A lone arginine stood among the aspartates and glutamates of the binding site on this target, a bacterial DUF2470 domain-containing protein. The site was built mostly from strands, with patches of nonpolar side chains between the charges. The binder was a 70-residue minibinder that laid two helices across it.

Target sequence: MGALEQARSMLRRYRLGRLVAAHADRIETRAEGAHFIIDGTSGRLVMAVTRVLLELDEHTLYVPDECLPGQDEALELIVELSHEPHVSEELRDRHLAYHGHMRGGVWVCGEIVSGRFGDELFDGEDLRLVNELAECEARLCRACNGKAAELSTICHQRFGASGTVVGVDPFGLDVRVGSHVRRIEFDGRADSEAAAMAAIEQLLRGERA

Starting binder: RRRRRRRRRRRLRADLRRLNELLWQVKERLRRALTGGRASAAALRFYLRLFRFVSREYRRARRRAERALR

Structure prediction before any mutation:
């Protein structure tokens, strides 16, 4: 797997990062957990952040949230944050499904300017993850969740607990298990509604897809 | 015309790579200054201004490269 595809895979796999910003006049940094989703139609990041952090000048998102700045294992993203007071109901509902209720902060849209993983640098446009299944994602999620017994079996096998499918893209499923989002990957790429349904049905029957 | 367009694309891609490298070099200098405790407020303001400038130039270069591909 090439370095770019590895970086894109990390961004699909993790929805929790650490957002760090700097204050020019006070010689300080601020950091907070970043519960983000990716807007499937635009590939932009959507999250809630505190006003204090939003008003700082330099924003870096580290993925996943466990990694320390400058460590080899983090995907590091230079992001440009914009206050987004009118985030669509669909995006807010999706964020709620992934992360639960937000307590405080303001909605922001994040543009990825540039990314780094190890010694490799990526243009932010190459990390824009548009979801080809965005228009049918809700239907695909409902189809998965409607097969509750099969879904519960797979989730218990993989994660030790039941879960709810909250996202579908051509490479797999995002499943909320408790307070965490986990990932079940397809064997191959499913870039149409029909292909995704077939892959889902194979996974839910216990077949390898 | 095809040769001129191909040379322009290569030049724009090279500029973009150089700016991306510079952007991360400046970011690293800023990070070290913020965590090292040795930097003055003036130095931190300089690195932050430089970071914002390089970031803007990087985004401008991206737009030029995108237009050249159309």

Nothing here was measured: the structures were computed, and the effect of every mutation was judged from those predictions.

Round 1 made the mutation R62->S in the binder's second helix, and predicted binding was greatly diminished. R62 had formed a salt bridge with the target's D123 and a hydrogen bond to the backbone of V113. The variant could not be placed with confidence, probably because serine has neither the reach nor the charge for that job.

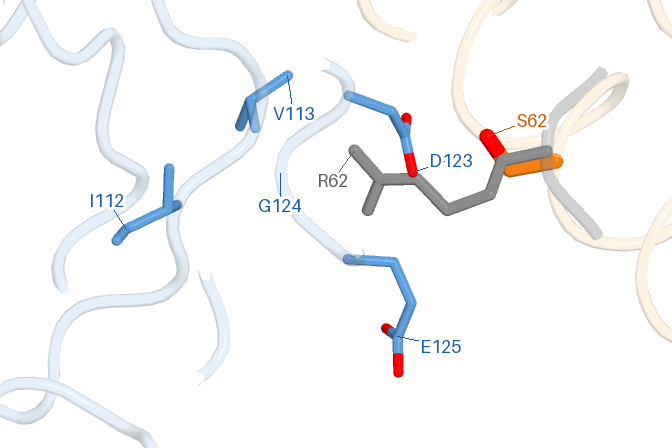
R62->S overlaid on the earlier pose near V113, D123 and E125, with the old side chain gray, the new one orange and target residues blue. These views use one predicted model apiece and draw its polar contacts as dashes; the text goes by what most predictions agree on, which may be fewer bonds.

In round 2, E28->D moved modelled binding upward. On the first helix, E28 had only grazed the target's R116, whereas D28 formed a salt bridge with it. The charge was unchanged, so the shorter side chain presumably positioned it better. The binder's K27 also settled against the target's E58, though close to the like-charged R116, and its R31 gained a hydrogen bond to the backbone of the target's V20. This design became the running best.

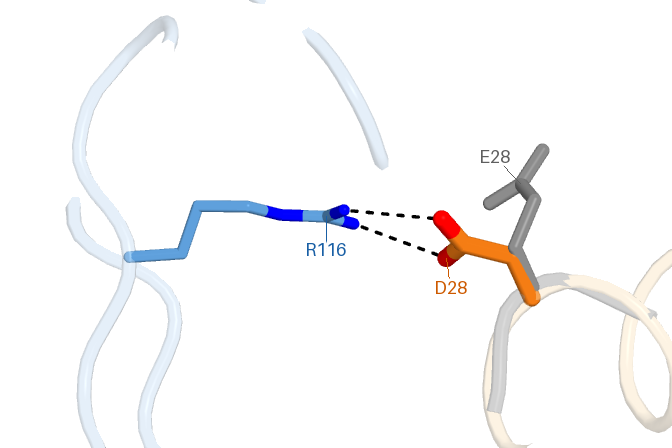
E28->D beside the target's R116.

Round 3 tried E21->V, and predicted affinity matched the running best. Both side chains rested against the target's L121, suggesting that this first-helix contact needed some carbon surface but no charge. The mutation was not kept.

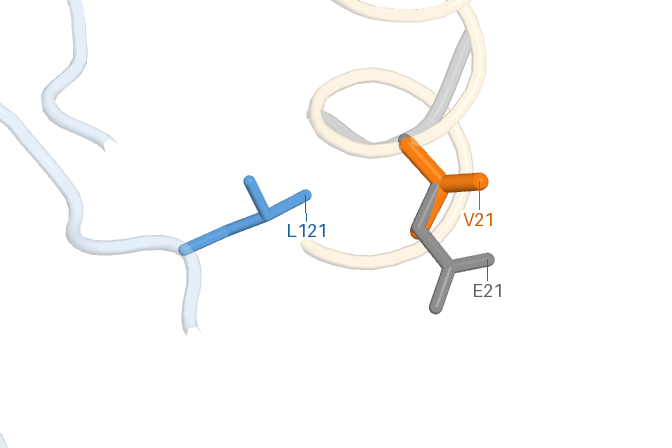
E21->V beside the target's L121.

With A41->P in round 4, computed binding was preserved. A41 had brushed the target's A24 and I27, and proline leaned on I27, while the binder's R31 lost its hydrogen bond to V20. Proline often disrupts helices, but this position lay near the start of the second helix, where it is more easily accommodated. The running best kept its alanine.

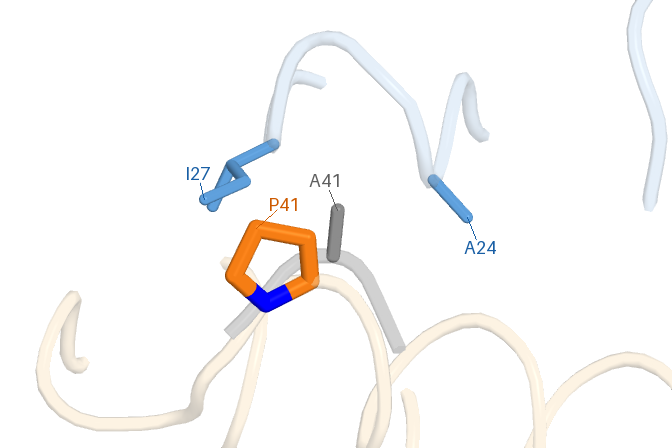
A41->P near the target's A24 and I27.

Round 5 combined D28->N, L34->F, R52->E and Y58->N, and modelled binding moved far downward. No reliable pose emerged. The mutations removed the charge paired with the target's R116, put an acid where an arginine had paired with D57, and took away the tyrosine that lay on V113 and hydrogen-bonded to D123. They also enlarged a leucine nestled against A22, I27, E28 and T29. Any of these could have contributed.

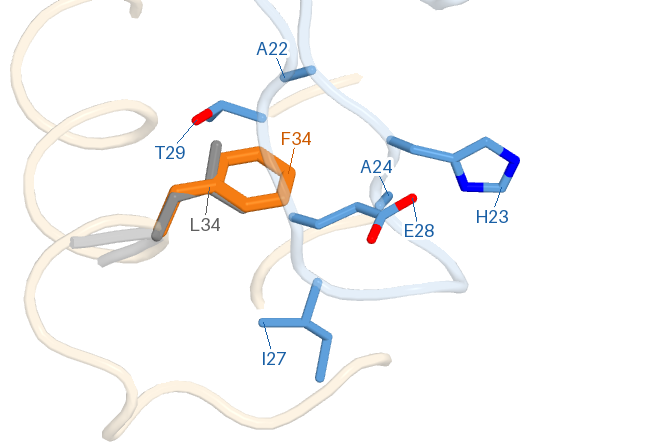
L34->F among the target's A22, I27, E28 and T29.

In round 6, E66->R left predicted affinity level with the running best. Late in the second helix, E66 had sat near the like-charged E125 of the target, and arginine turned that into a salt bridge. The better pairing brought no clear gain, perhaps because exposed charges at the rim of an interface are screened by water. It was not carried forward.

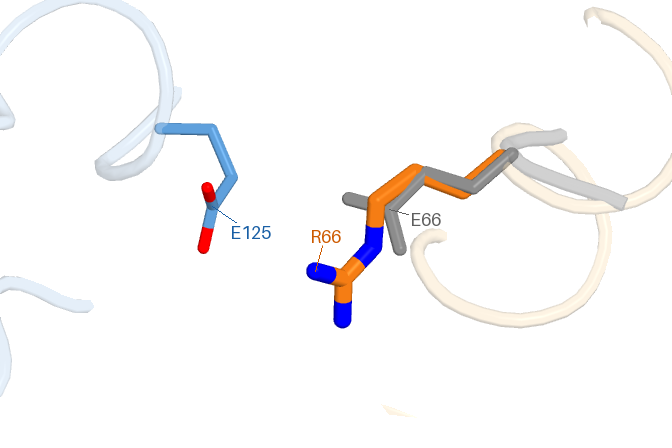
E66->R beside the target's E125.

Round 7 introduced L44->M, and computed binding was preserved. Methionine covered the target's A24 and I27 as leucine had, so either nonpolar side chain seemed to suit this second-helix position. The binder's R31 lost its hold on V20 without evident cost. The running best was unchanged.

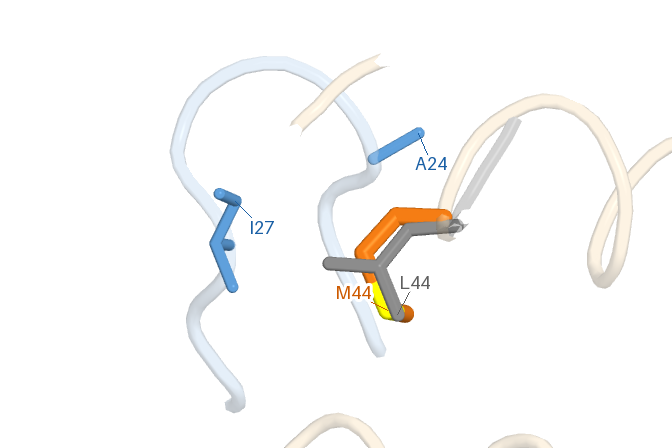
L44->M near the target's A24 and I27.

After W24->E, L34->Y, Y58->N and R62->K in round 8, modelled binding dropped steeply. The binder's W24 had spread from the first helix across the target's E76, I78, S114, G115, R116 and L121, and hydrogen-bonded to S114. The variant gave up that ring, altered both residues that held D123 and enlarged position 34. Its placement was uncertain, and the loss could not be assigned to one mutation.

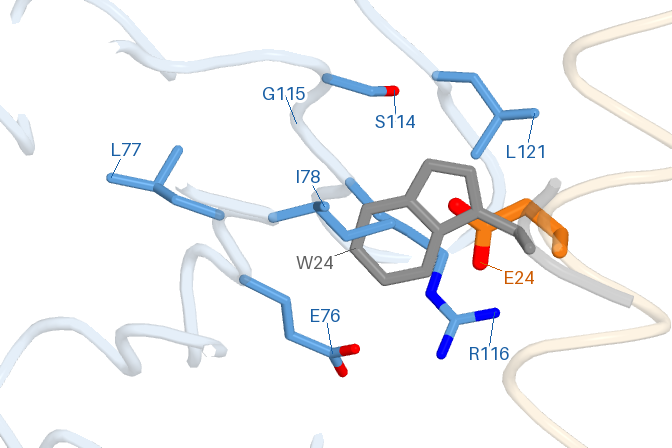
W24->E overlaid on the earlier pose near the target's I78, S114, G115, R116 and L121.

Round 9 brought L16->V, K27->Q, R45->V and R59->E, and predicted affinity fell far below the running best. L16 had been marginal, but K27 had lain along the target's E58, T60 and I78 and hydrogen-bonded to Y62, while R45 and R59 had formed salt bridges with D25 and E80. The binder shifted to another pose, with V45 against I78 and the other new residues lacking stable partners. Stripping so much positive charge from opposite an acidic surface was a plausible cause.

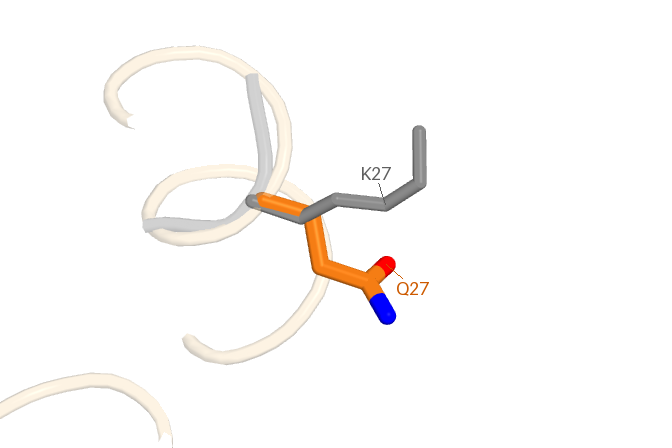
K27->Q, with the old binder overlaid on the new pose and no target residue near enough to draw.

With W24->K alone in round 10, computed binding was greatly diminished. The variant had no dependable pose. Tryptophan's broad, flat ring can lie over a glycine such as the target's G115 while reaching I78 and L121, and a thin, charged lysine probably could not cover that surface.

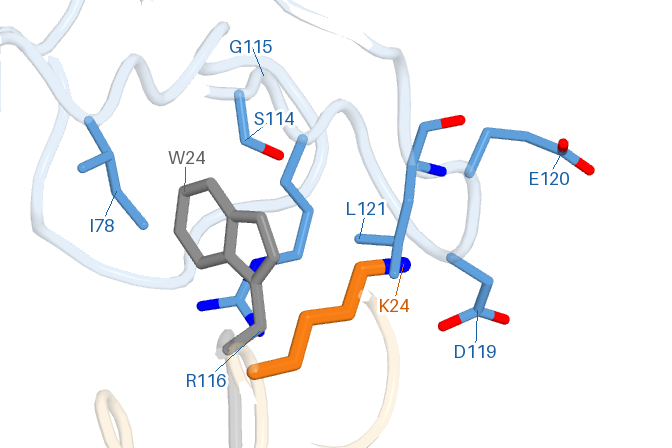
W24->K overlaid on the earlier pose near the target's I78, G115, R116 and L121.

In round 11, R31->M, L44->M, F51->M and R62->F sent modelled binding sharply downward. M44 still touched the target's I27, and M51 retained the contacts with E58 and I78. However, M31 gave up the salt bridge to E58 and the backbone hydrogen bonds, and the binder's K27 no longer rested against E58. F62 lay against D123 and E125 without arginine's polar bonds. The lost arginines were the likeliest explanation, though neither was isolated here.

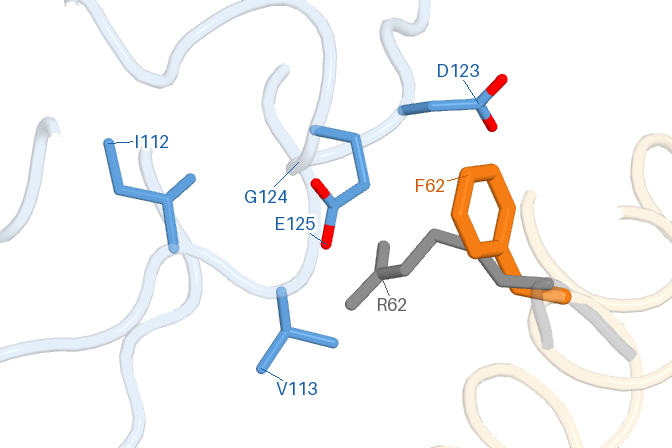
R62->F near the target's V113, D123 and E125.

Round 12 tested L48->K, and predicted affinity decreased relative to the running best. On the second helix, L48 had fitted against the target's A24 and D57. Lysine left D57 and hydrogen-bonded to the backbone of H23 and A24, while the binder's K27 lost its snug contact with E58 and R31 its bond to V20. The new hydrogen bonds apparently did not repay the lost packing and the cost of drawing a charge out of water.

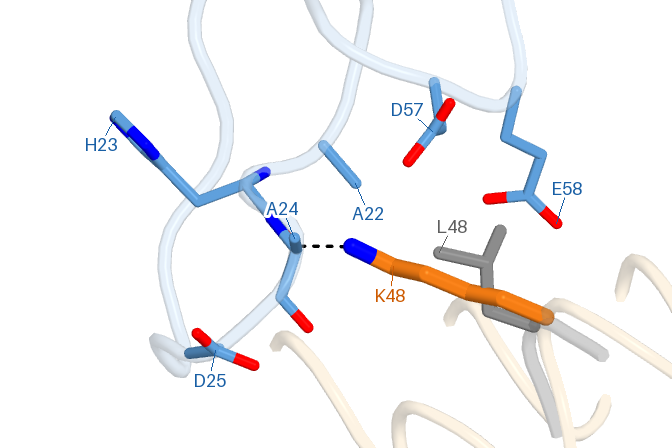
L48->K near the target's H23, A24 and D57.

With N20->D, A41->M, L48->Q and F51->L in round 13, computed binding was severely diminished. The binder's N20 had hydrogen-bonded to the target's S114 and touched L121, and aspartate cannot donate a hydrogen bond as asparagine can. Position 48 again became polar, position 41 grew, and position 51 lost the ring that lay against E58 and I78. With no trustworthy pose, these effects could not be separated.

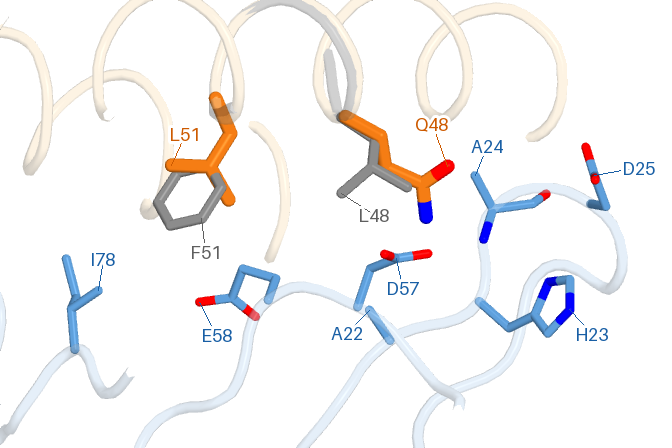
L48->Q and F51->L overlaid on the earlier pose near the target's A24, D57, E58 and I78.

Round 14 combined W24->H, L34->Y, A41->F and R52->Y, and modelled binding went far down. Histidine offered a much smaller ring than tryptophan, bulky aromatics replaced smaller residues near the target's I27, and tyrosine lacked the charge to pair with D57. The pose was unresolved, so this was no clean test of histidine.

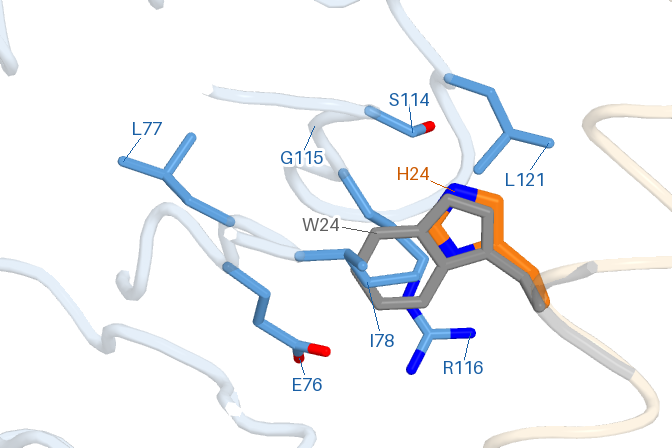
W24->H overlaid on the earlier pose near the target's I78, S114, G115 and L121.

In round 15, W24->D left predicted affinity far below the running best. The binder adopted a different pose, in which D24 made no lasting contact. Since lysine had also fared badly alone, the trouble seemed to be replacing a large aromatic with a charged side chain of either sign.

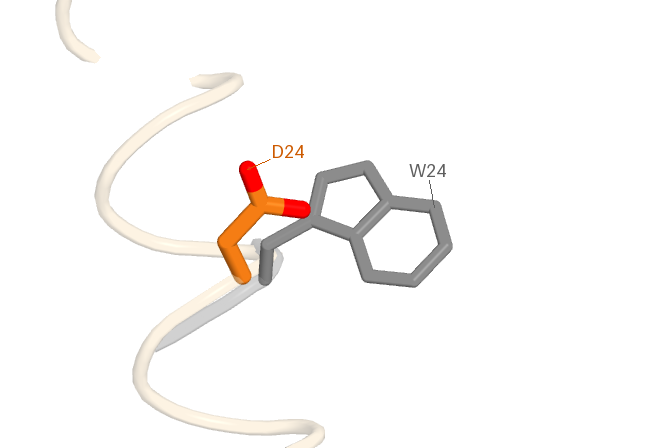
W24->D, with the old binder overlaid on the new pose and no target residue near enough to draw.

Round 16 made R31->H, L34->W, R45->D and Y58->R, and computed binding was much diminished. Some new contacts looked attractive: W34 spread over the target's A22, H23, A24, E28 and T29, and R58 formed salt bridges with D123 and E125. But H31 kept only a hydrogen bond to E58, and D45 lost the salt bridge to D25. Those losses may have outweighed the gains, or the new contacts may have been worth less than they appeared.

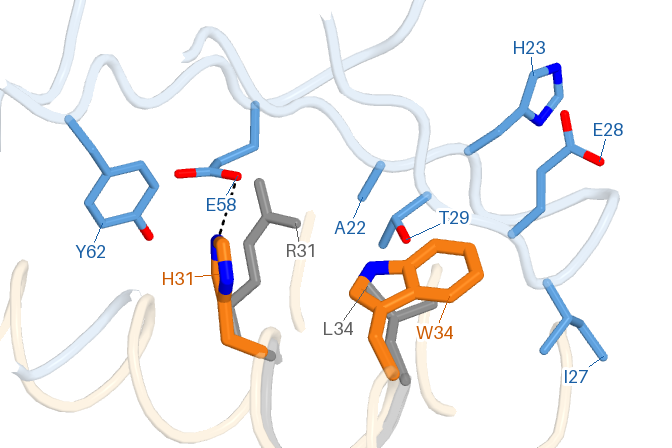
L34->W and R31->H near the target's A22, H23, T29 and E58.

After W24->M, L34->I, A39->I and F51->L in round 17, modelled binding moved steeply downward. No convincing pose was found. All the replacements were nonpolar, including that of A39, a loop residue that had skimmed the target's I27, but the rings at 24 and 51 that had touched I78 were gone. Hydrophobic character alone appeared insufficient, though no single mutation could be blamed.

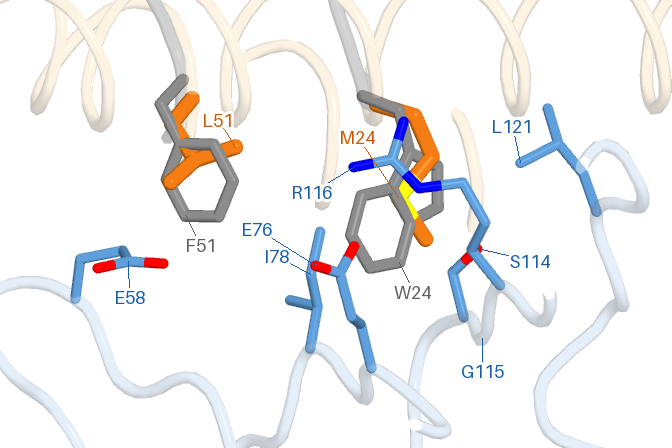
W24->M and F51->L overlaid on the earlier pose near the target's E58, I78, G115 and L121.

Round 18 combined E21->V, L30->F, F51->Y and S55->L, and predicted affinity increased relative to the running best. F30 kept the contact with the target's E58 and extended to A22, and L55 sat against V113, which serine had scarcely reached. V21 stayed on L121, while Y51 held E58 but left I78. The binder's K27 lost its hydrogen bond to Y62, and R31 its packing against V20. Fuller nonpolar coverage at 30 and 55 was a reasonable explanation, since E21->V had been neutral alone, but neither was tested separately. All four mutations were carried forward.

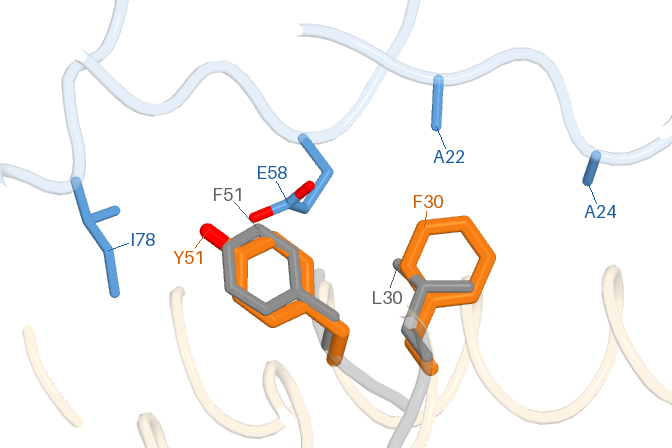
F51->Y and L30->F near the target's A22, E58 and I78.

That design was the overall best. It carried E21->V, E28->D, L30->F, F51->Y and S55->L, had a confidently modelled interface, and was predicted to bind far better than the start.

Final binder: RRRRRRRRRRRLRADLRRLNVLLWQVKDRFRRALTGGRASAAALRFYLRLYRFVLREYRRARRRAERALR

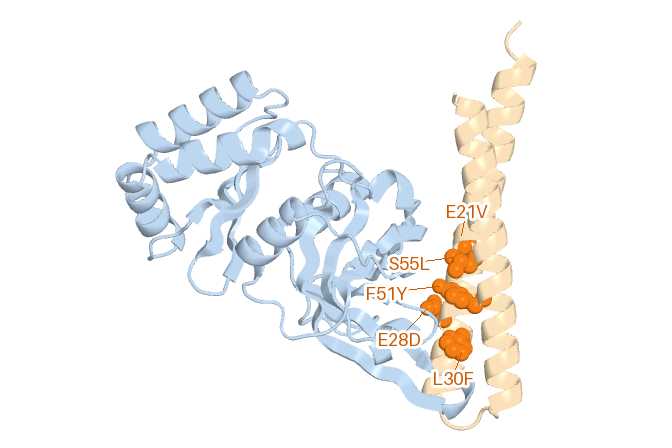
The final complex, with the target pale blue, the binder pale orange and the side chains that differ from the start as orange spheres.

Against this target, the predictions most clearly favored tryptophan at binder position 24, covering the patch around I78, G115 and L121, and arginine at 62, holding D123 and the backbone of V113. They preferred aspartate to glutamate at 28, opposite R116, and leucine to lysine at 48. With weaker evidence, from combined mutations, they favored basic side chains at 27, 31, 45, 52 and 59, facing the target's E58, D25, D57 and E80, along with leucine at 34, aromatics at 30, 51 and 58, and leucine at 55 against V113. Binder positions 21, 41, 44 and 66 tolerated the single mutations tried. The predictions argued against replacing W24, shortening R62, putting a charge at 48, or stripping away the positive charges that met the target's acids.